Mutating a helical minibinder against a bacterial SH2 domain-containing protein

The target was an SH2 domain-containing protein from Alphaproteobacteria, possibly a single domain of it: MCTVDSALQDDCISLVQRRDAEGAYLIRIGTLQTVVTISLRRTWGSRTAFRQSHAIKTPRQPCPNWSCAPEAETPGDALRKAIIGLTMHYRKAVGEGHSPAEEWLVPGN

The starting minibinder had 67 residues: GLLAFARTPSERRSIRRLEREIVLYTPEWVEDEVELMSFVMDLTPDEAAEFRREALAALRRAKRRAA

A model of the two together, with the target as the first chain:
């Protein structure tokens, strides 16, 4: 089980603003300046759903990666799933020598 | 096949998308996607290992059809 505090400990993100009462977490990924908003809400059976303002598409991907299961048991788990979906691809692309670009962050509806 | 791992409509849609697009992936990209999907879908280690094997097999089949 992952807490909100521990989910935010990812060294690939910078916390811009934390709004626990609203379930909103504003972050930056790596060196990118675009602010990504992750929004949490309670759903059926006391689970937590998440939504994110942007998906990531790096040169290591044929298409943007939106989560296939935007739900978890707890807010911390949901937040970690959202963050990992962004940071895993970012880290791999940078690790292969690609220069981070703001265009990697694709806005959603 | 890969659809056996989906438990929700959202997971099913994403796996169908992966199946359609898998020919565009390298083996390394498939490994990345499988790792993330296994985590997000809460697969057990045994399920994740099977999912990985099935995804790589699907990649090989797709590449053969495209050749």
């Amino acid at each position: 089980m992952c807490t909100v505090d521990s989910a935010l400990q990812d060294d690939c993100i910078s916390l811009v603003q934390r709004r626990d009462a609203e379930g909103a977490y504003l972050i930056r990924i790596g060196t990118l300046q675009t602010v990504v908003t992750i929004s949490l809400r309670r759903t059926w059976g006391s689970r937590t759903a998440f939504r994110q303002s942007h998906a990531i598409k790096t040169p290591r991907q044929p298409c943007p990666n939106w989560s296939c299961a935007p739900e978890a048991e707890t807010p911390g788990d949901a937040l970690r799933k959202a963050i990992i979906g962004l940071t895993m691809h970012y880290r791999k692309a940078v690790g292969e020598g690609h220069s981070p670009a703001e265009e990697w962050l694709v806005p959603g509806n | 096949g890969l659809l056996a791992f989906a438990r929700t409509p959202s997971e099913r849609r994403s796996i169908r998308r992966l199946e359609r697009e898998i020919v565009l992936y390298t083996p390394e990209w498939v490994e990345d996607e499988v790792e993330l999907m296994s985590f997000v879908m809460d697969l057990t280690p045994d399920e994740a290992a099977e999912f990985r094997r099935e995804a790589l097999a699907a990649l090989r089949r797709a590449k053969r059809r495209a050749a």

The site had two parts. A target loop ran from Pro59 to Glu71, and a helical stretch presented Arg80, Lys81, Ile84, Gly85, Met88, His89, Lys92 and Glu96. The binder's first helix lay along the loop, while its second helix touched both parts. All structures and binding effects described here were computed, not measured. Each variant was made from the best design up to that point, called the reference, and compared with it. Mutations always refer to the binder.

1. F39M, in the second helix, was predicted to bind worse than the starting design. The binder's Phe39 had rested against target Arg80, Lys81 and Ile84, whereas the methionine variant could not be placed on the target reliably. That left no new contacts from which to explain the loss, and the phenylalanine stayed.

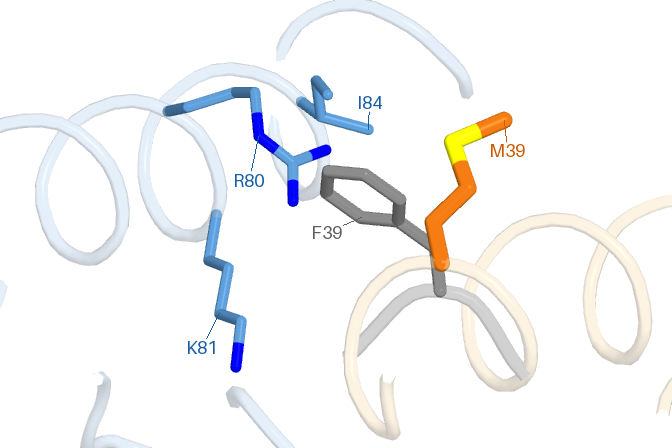
F39M is shown with the old side chain in gray, the new one in orange, and target Arg80, Lys81 and Ile84 in blue. Each close-up shows one of several predicted models, with close polar atoms joined by dashes; the text counts only contacts that most of the models share.

2. With T8N, in a binder loop, predicted affinity fell. Thr8 had no persistent contact with the target, and the position of the mutated binder was uncertain. Threonine just ahead of a helix can stabilize its first turn, so an effect on the binder's own shape was conceivable, but the contacts offered no explanation. The mutation was dropped.

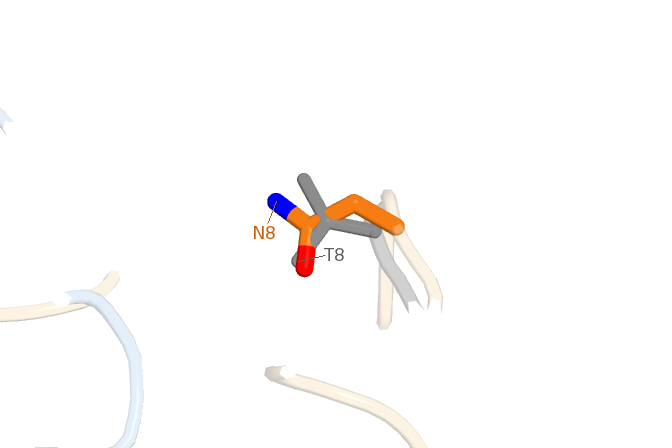
T8N is shown with the variant laid onto the earlier design's pose, and no target residue is near enough to be drawn.

3. W29Q and L36F, both in the second helix, together outperformed the reference in silico. Like the tryptophan before it, binder Gln29 lay against target Arg60 and Pro62, but it added a hydrogen bond to the Arg60 backbone. Binder Phe36 kept the leucine's contacts with target Ile84, Gly85 and Met88 and also reached Cys68 and His89, bridging helix and loop. The absence of a side chain on Gly85 plausibly left room for the ring. Elsewhere, a hydrogen bond to the target's Cys68 backbone passed from binder Ser10 to Ser14, and binder Met41 lost touch with that cysteine. Neither mutation could be credited alone, and both went into the new reference.

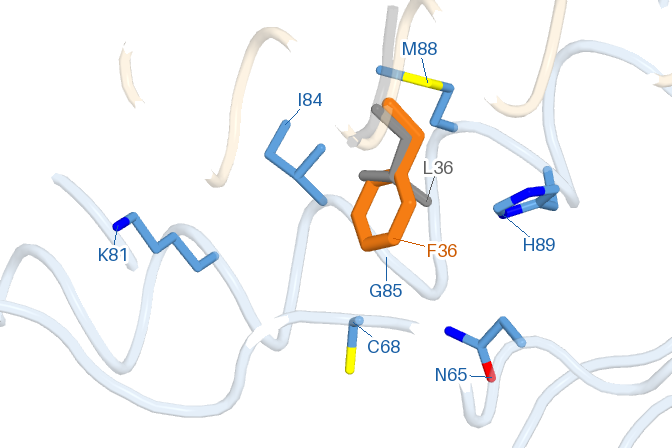
L36F is shown among target Asn65, Cys68, Lys81, Ile84, Gly85, Met88 and His89.

4. E33D, in the second helix, was predicted to be damaging. Binder Glu33 had only grazed target Ser67 and His89, and the shorter aspartate grazed just His89. Binder Glu21 also lost its contact with target Cys63. Pulling the carboxylate closer to the backbone may have cost reach or helix stability, though such faint contacts settled little. The reference was unchanged.

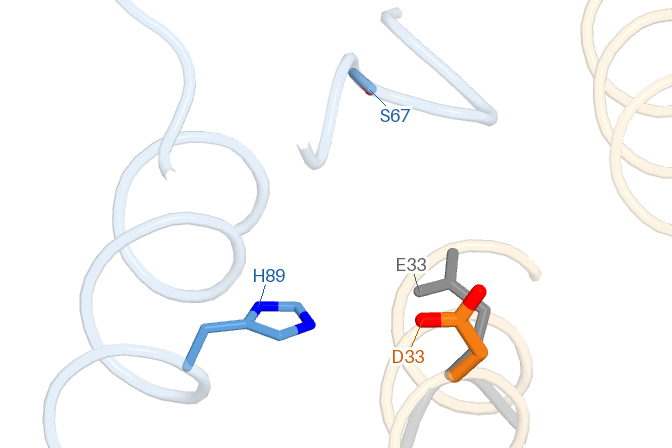
E33D is shown near target Ser67 and His89.

5. S14W, in the first helix, was inferior by the score. Binder Ser14 had hydrogen-bonded to the target backbone at Ser67, Cys68 and Ala69, while tryptophan simply leaned on Cys68 and Ala69. Exposed loop backbone offers polar partners that a small hydroxyl can approach closely, and the added bulk apparently did not make up for losing them. Serine was retained.

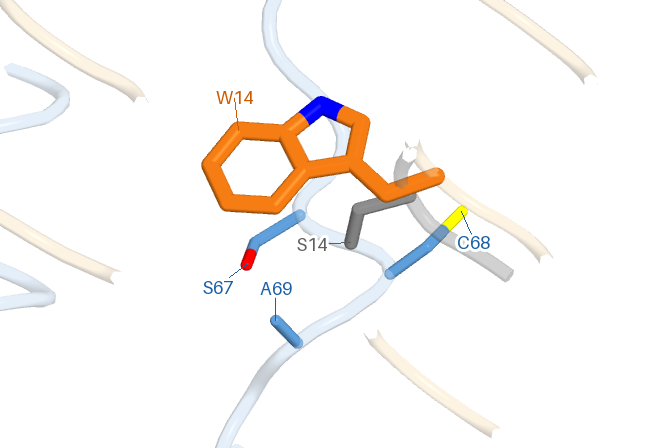
S14W is shown beside target Ser67, Cys68 and Ala69.

6. F39K raised predicted affinity and was carried forward. In the reference, binder Phe39 had touched target Arg80 and Ile84; the lysine lay against Ile84 and Met88 instead. Binder Ser10 and Glu11 both gained contact with target Ala69, while binder Ser14 lost its hydrogen bond to the Cys68 backbone and binder Asp42 lost its salt bridge to target Lys81. Lysine's hydrocarbon stem can cover a hydrophobic surface while its charged tip stays in water, which may have suited this spot. A flexible chain alone was an unlikely explanation, since methionine had fared worse here, albeit in the starting background.

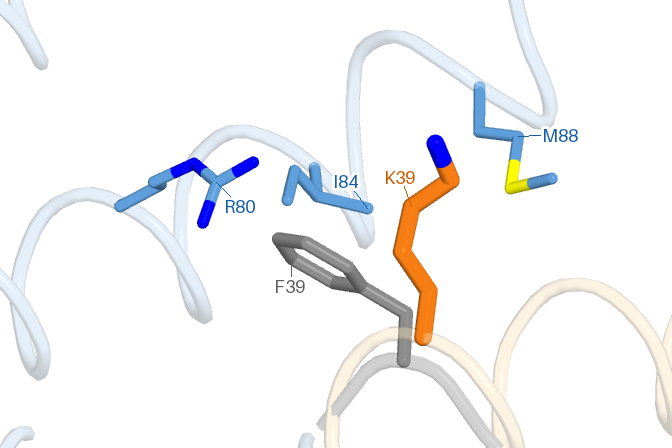
F39K is shown with target Arg80, Ile84 and Met88.

7. The pair R17E and Y25F underperformed in silico and was discarded. Binder Arg17, in the first helix, had brushed target Trp66 and Ser67, and glutamate made no lasting contact there. In the binder's connecting loop, Phe25 sat against target Pro62 as the tyrosine had. The contact between binder Glu21 and target Cys63 disappeared. Either the charge reversal or the missing hydroxyl could have been responsible.

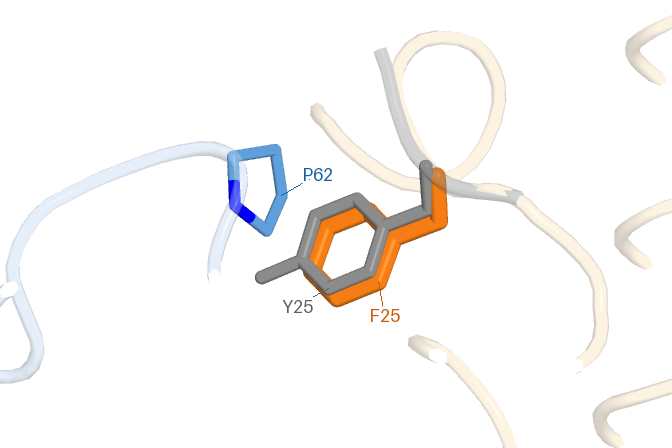
Y25F is shown next to target Pro62.

8. V40N, in the second helix, was predicted to bind far worse. Binder Val40 had nestled against target Cys68, Lys81 and Ile84. Asparagine kept the backbone hydrogen bond to Lys81 but shifted its packing to the loop, where it hydrogen-bonded to Ser67 and the backbone of Cys68 and Ala69. Among other rearrangements, binder Phe36 lost contact with target Cys68, and binder Ser14 lost its bond to Ala69. The new polar interactions probably could not repay the cost of stripping water from an amide and giving up hydrophobic packing. Valine remained.

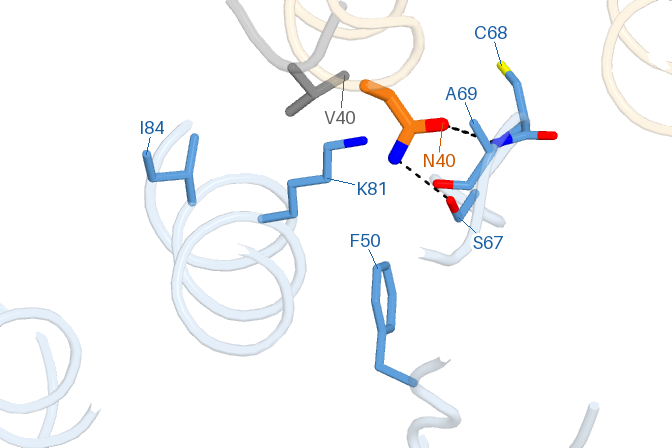
V40N is shown with target Phe50, Ser67, Cys68, Ala69, Lys81 and Ile84.

9. V40A lowered predicted affinity, though less severely. Binder Ala40 still touched target Cys68 and kept the backbone hydrogen bond to Lys81, but it no longer packed against Lys81 or Ile84. Taken with the asparagine result, this suggested that the position needed a nonpolar side chain large enough to span the target's loop and helix. The reference kept Val40.

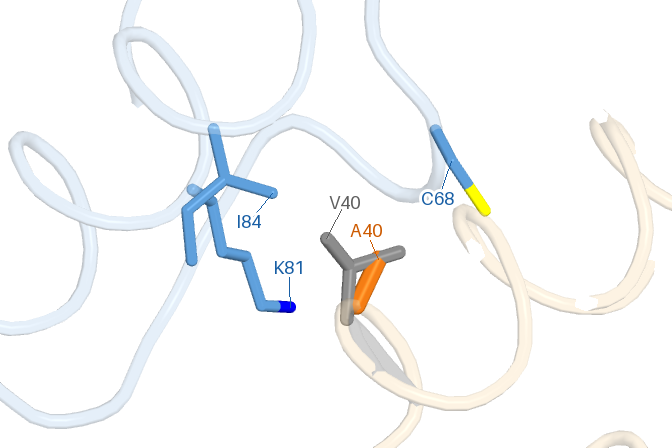
V40A is shown with target Cys68, Lys81 and Ile84.

10. E33Q was predicted to be advantageous and became part of the reference. Binder Glu33 had by then only skimmed target Asn65 and His89, whereas glutamine formed a hydrogen bond to Asn65, with no other contact changes. The amide preserved the length that aspartate had lacked, removed a charge and added a hydrogen bond donor, any of which could have helped beside a neutral polar partner.

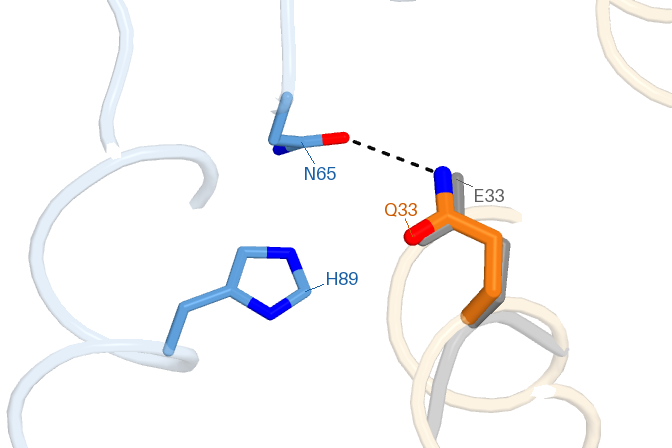
E33Q is shown near target Asn65 and His89.

11. Combining Q29S with F36L left predicted affinity about the same. Binder Ser29 gave up the hydrogen bond to the target's Arg60 backbone and scarcely reached Arg60 or Pro62. Binder Leu36 held on to target Ile84, Gly85 and Met88 but lost Asn65, Cys68 and His89. Meanwhile binder Gln33 gained a hydrogen bond to His89, and binder Ser14 stopped packing against Cys68. The new bond may have compensated in part, but the contacts did not fully explain the tie. Gln29 and Phe36 stayed in the reference.

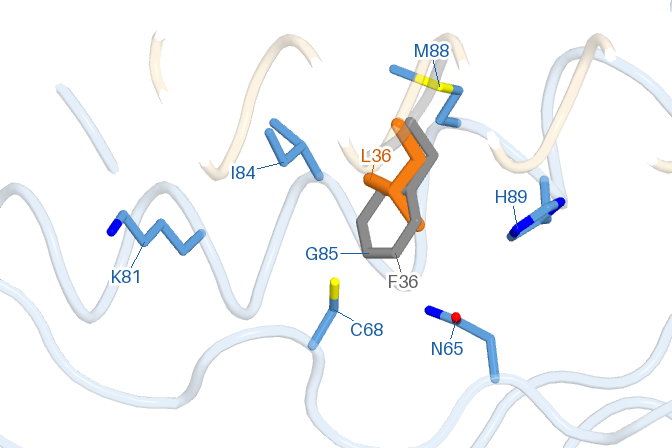
F36L is shown among target Asn65, Cys68, Lys81, Ile84, Gly85, Met88 and His89.

12. After D32Y, in the second helix, predicted affinity fell sharply. Binder Asp32 had formed salt bridges with target Arg60 and Lys92, linking the loop to the helical part of the site. No dependable binding arrangement emerged for the tyrosine variant. The likely reading was that a bulky neutral ring could not replace a compact negative charge between these basic residues, and the aspartate was kept.

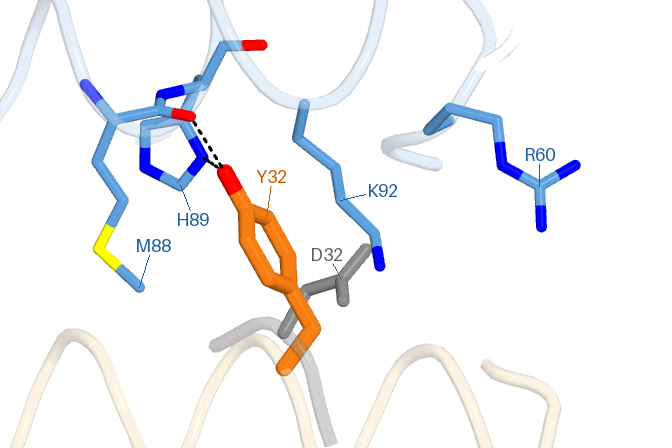
D32Y is shown with target Arg60, Met88, His89 and Lys92.

13. S10G with E28I was predicted to be tolerated, with no clear gain, so neither was adopted. In the first helix, binder Ser10 had rested on target Ala69, and glycine made only glancing contact with Ala69 and Pro70. In the second, binder Glu28 had formed a salt bridge with target Arg60 while sitting near the like-charged target Glu96. Isoleucine hardly touched Arg60 and removed attraction and repulsion together, so those effects may have cancelled.

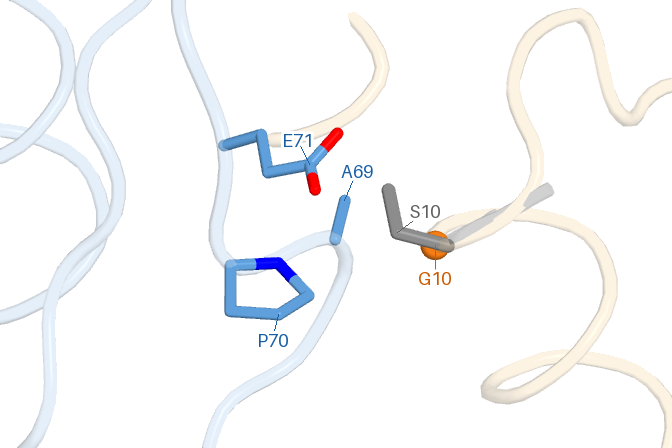
S10G is shown beside target Ala69, Pro70 and Glu71.

14. The S14A variant was predicted to bind worse and was set aside. Binder Ala14 still lay against target Cys68 but lacked the serine's hydrogen bond to the Ala69 backbone. New contacts from binder Ser10 to target Pro70 and from binder Asp42 to target Lys81 did not rescue it. Since both a larger and a smaller replacement had lost ground, the hydroxyl looked like the useful feature.

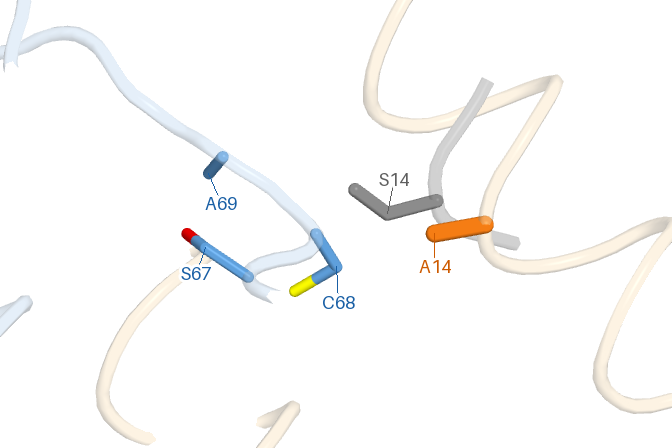
S14A is shown beside target Ser67, Cys68 and Ala69.

15. M37F, in the second helix, performed on a par with the reference in silico. Both side chains pressed against target Cys68. The backbone of binder Lys39 gained a hydrogen bond to target Arg80, while binder Gln33 lost its bond to target Asn65, perhaps an even trade. Either hydrophobic residue seemed able to cover the cysteine, and methionine remained.

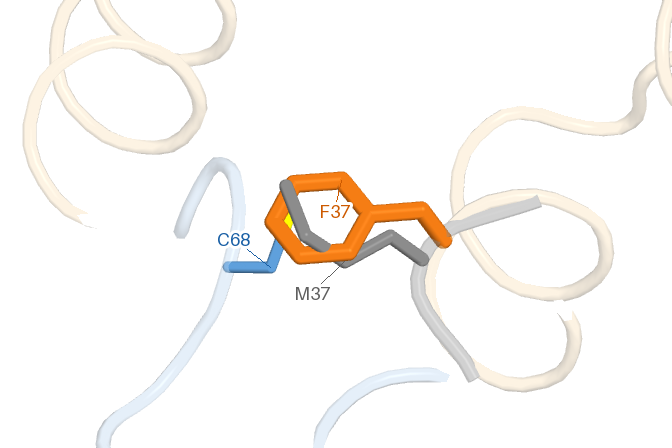
M37F is shown next to target Cys68.

16. S10F and E28Y together were far inferior by the score and were not kept. Binder Phe10 lay on target Pro70 and Glu71 instead of Ala69. Binder Tyr28 exchanged the salt bridge with target Arg60 for packing against it and a hydrogen bond to target Glu96. Because the earlier variant with Ile28 had lost that salt bridge without a net penalty, poorly accommodated aromatic bulk was a plausible cause. The contacts did not reveal which position was at fault.

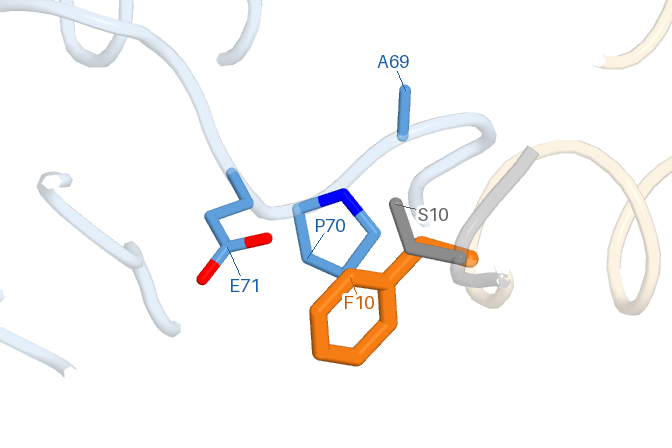
S10F is shown with target Ala69, Pro70 and Glu71.

17. Q33L underperformed in silico, leaving the reference as it was. Binder Gln33 had hydrogen-bonded to target Asn65, and leucine found no stable partner. Binder Val40 also lost its contact with target Cys68 and its backbone bond to Lys81, although binder Ser10 and Leu24 picked up target Glu71 and Pro62, respectively. Alongside the glutamate and aspartate results, this pointed to a preference for a polar but uncharged side chain.

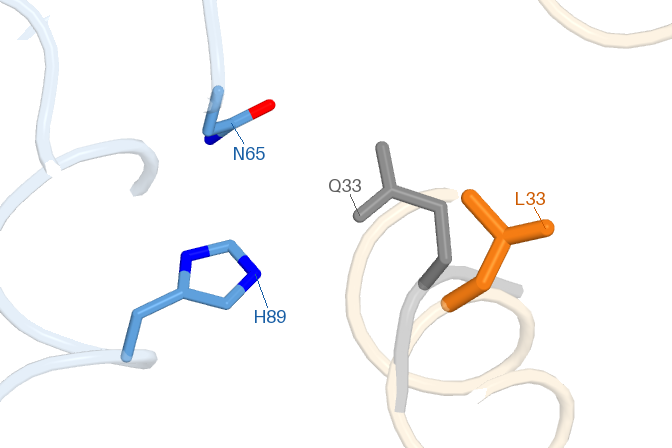
Q33L is shown near target Asn65 and His89.

The best design overall was variant 10, carrying W29Q, E33Q, L36F and F39K. It was predicted to bind far better than the starting design, and its interface was modelled with confidence.

Its sequence was: GLLAFARTPSERRSIRRLEREIVLYTPEQVEDQVEFMSKVMDLTPDEAAEFRREALAALRRAKRRAA

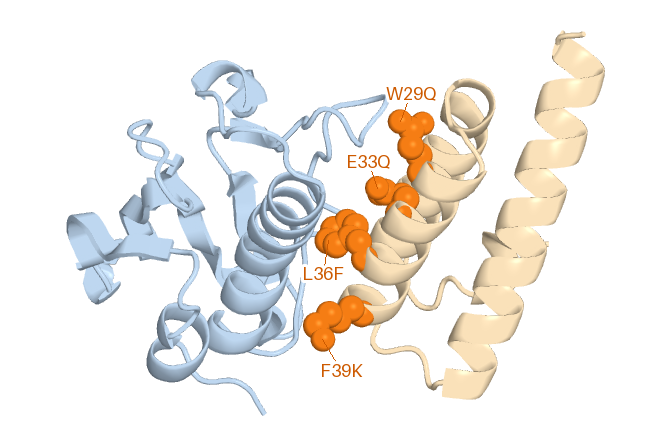
The whole final complex is shown with the target in pale blue, the binder in pale orange, and the side chains changed by W29Q, E33Q, L36F and F39K as orange spheres.

The predictions favored a binder whose second helix joined the target's loop to its helical face. The clearest preferences were for a negative charge at binder position 32, between target Arg60 and Lys92, and a valine-sized nonpolar group at 40, against target Cys68, Lys81 and Ile84. They also favored a neutral amide at 33 near target Asn65, lysine at 39 along target Ile84 and Met88, and, in the first helix, a small hydroxyl at 14 for the target's loop backbone.

Other positions allowed more latitude. Binder position 36 covered target Ile84, Gly85 and Met88 with a hydrophobic side chain, and Phe36 with Gln29 did about as well in silico as Leu36 with Ser29. Position 37 accepted methionine or phenylalanine.

The predictions argued against shrinking binder Val40 or making it polar, putting tyrosine at 32, removing the hydroxyl at 14, using an acid or leucine at 33, and placing aromatic rings at 10 and 28 together. T8N, F39M and the R17E and Y25F pair were also disfavored, for less evident reasons. Extra hydrogen bonds were no guarantee of better predicted binding, particularly where they displaced hydrophobic packing between the target's loop and helix.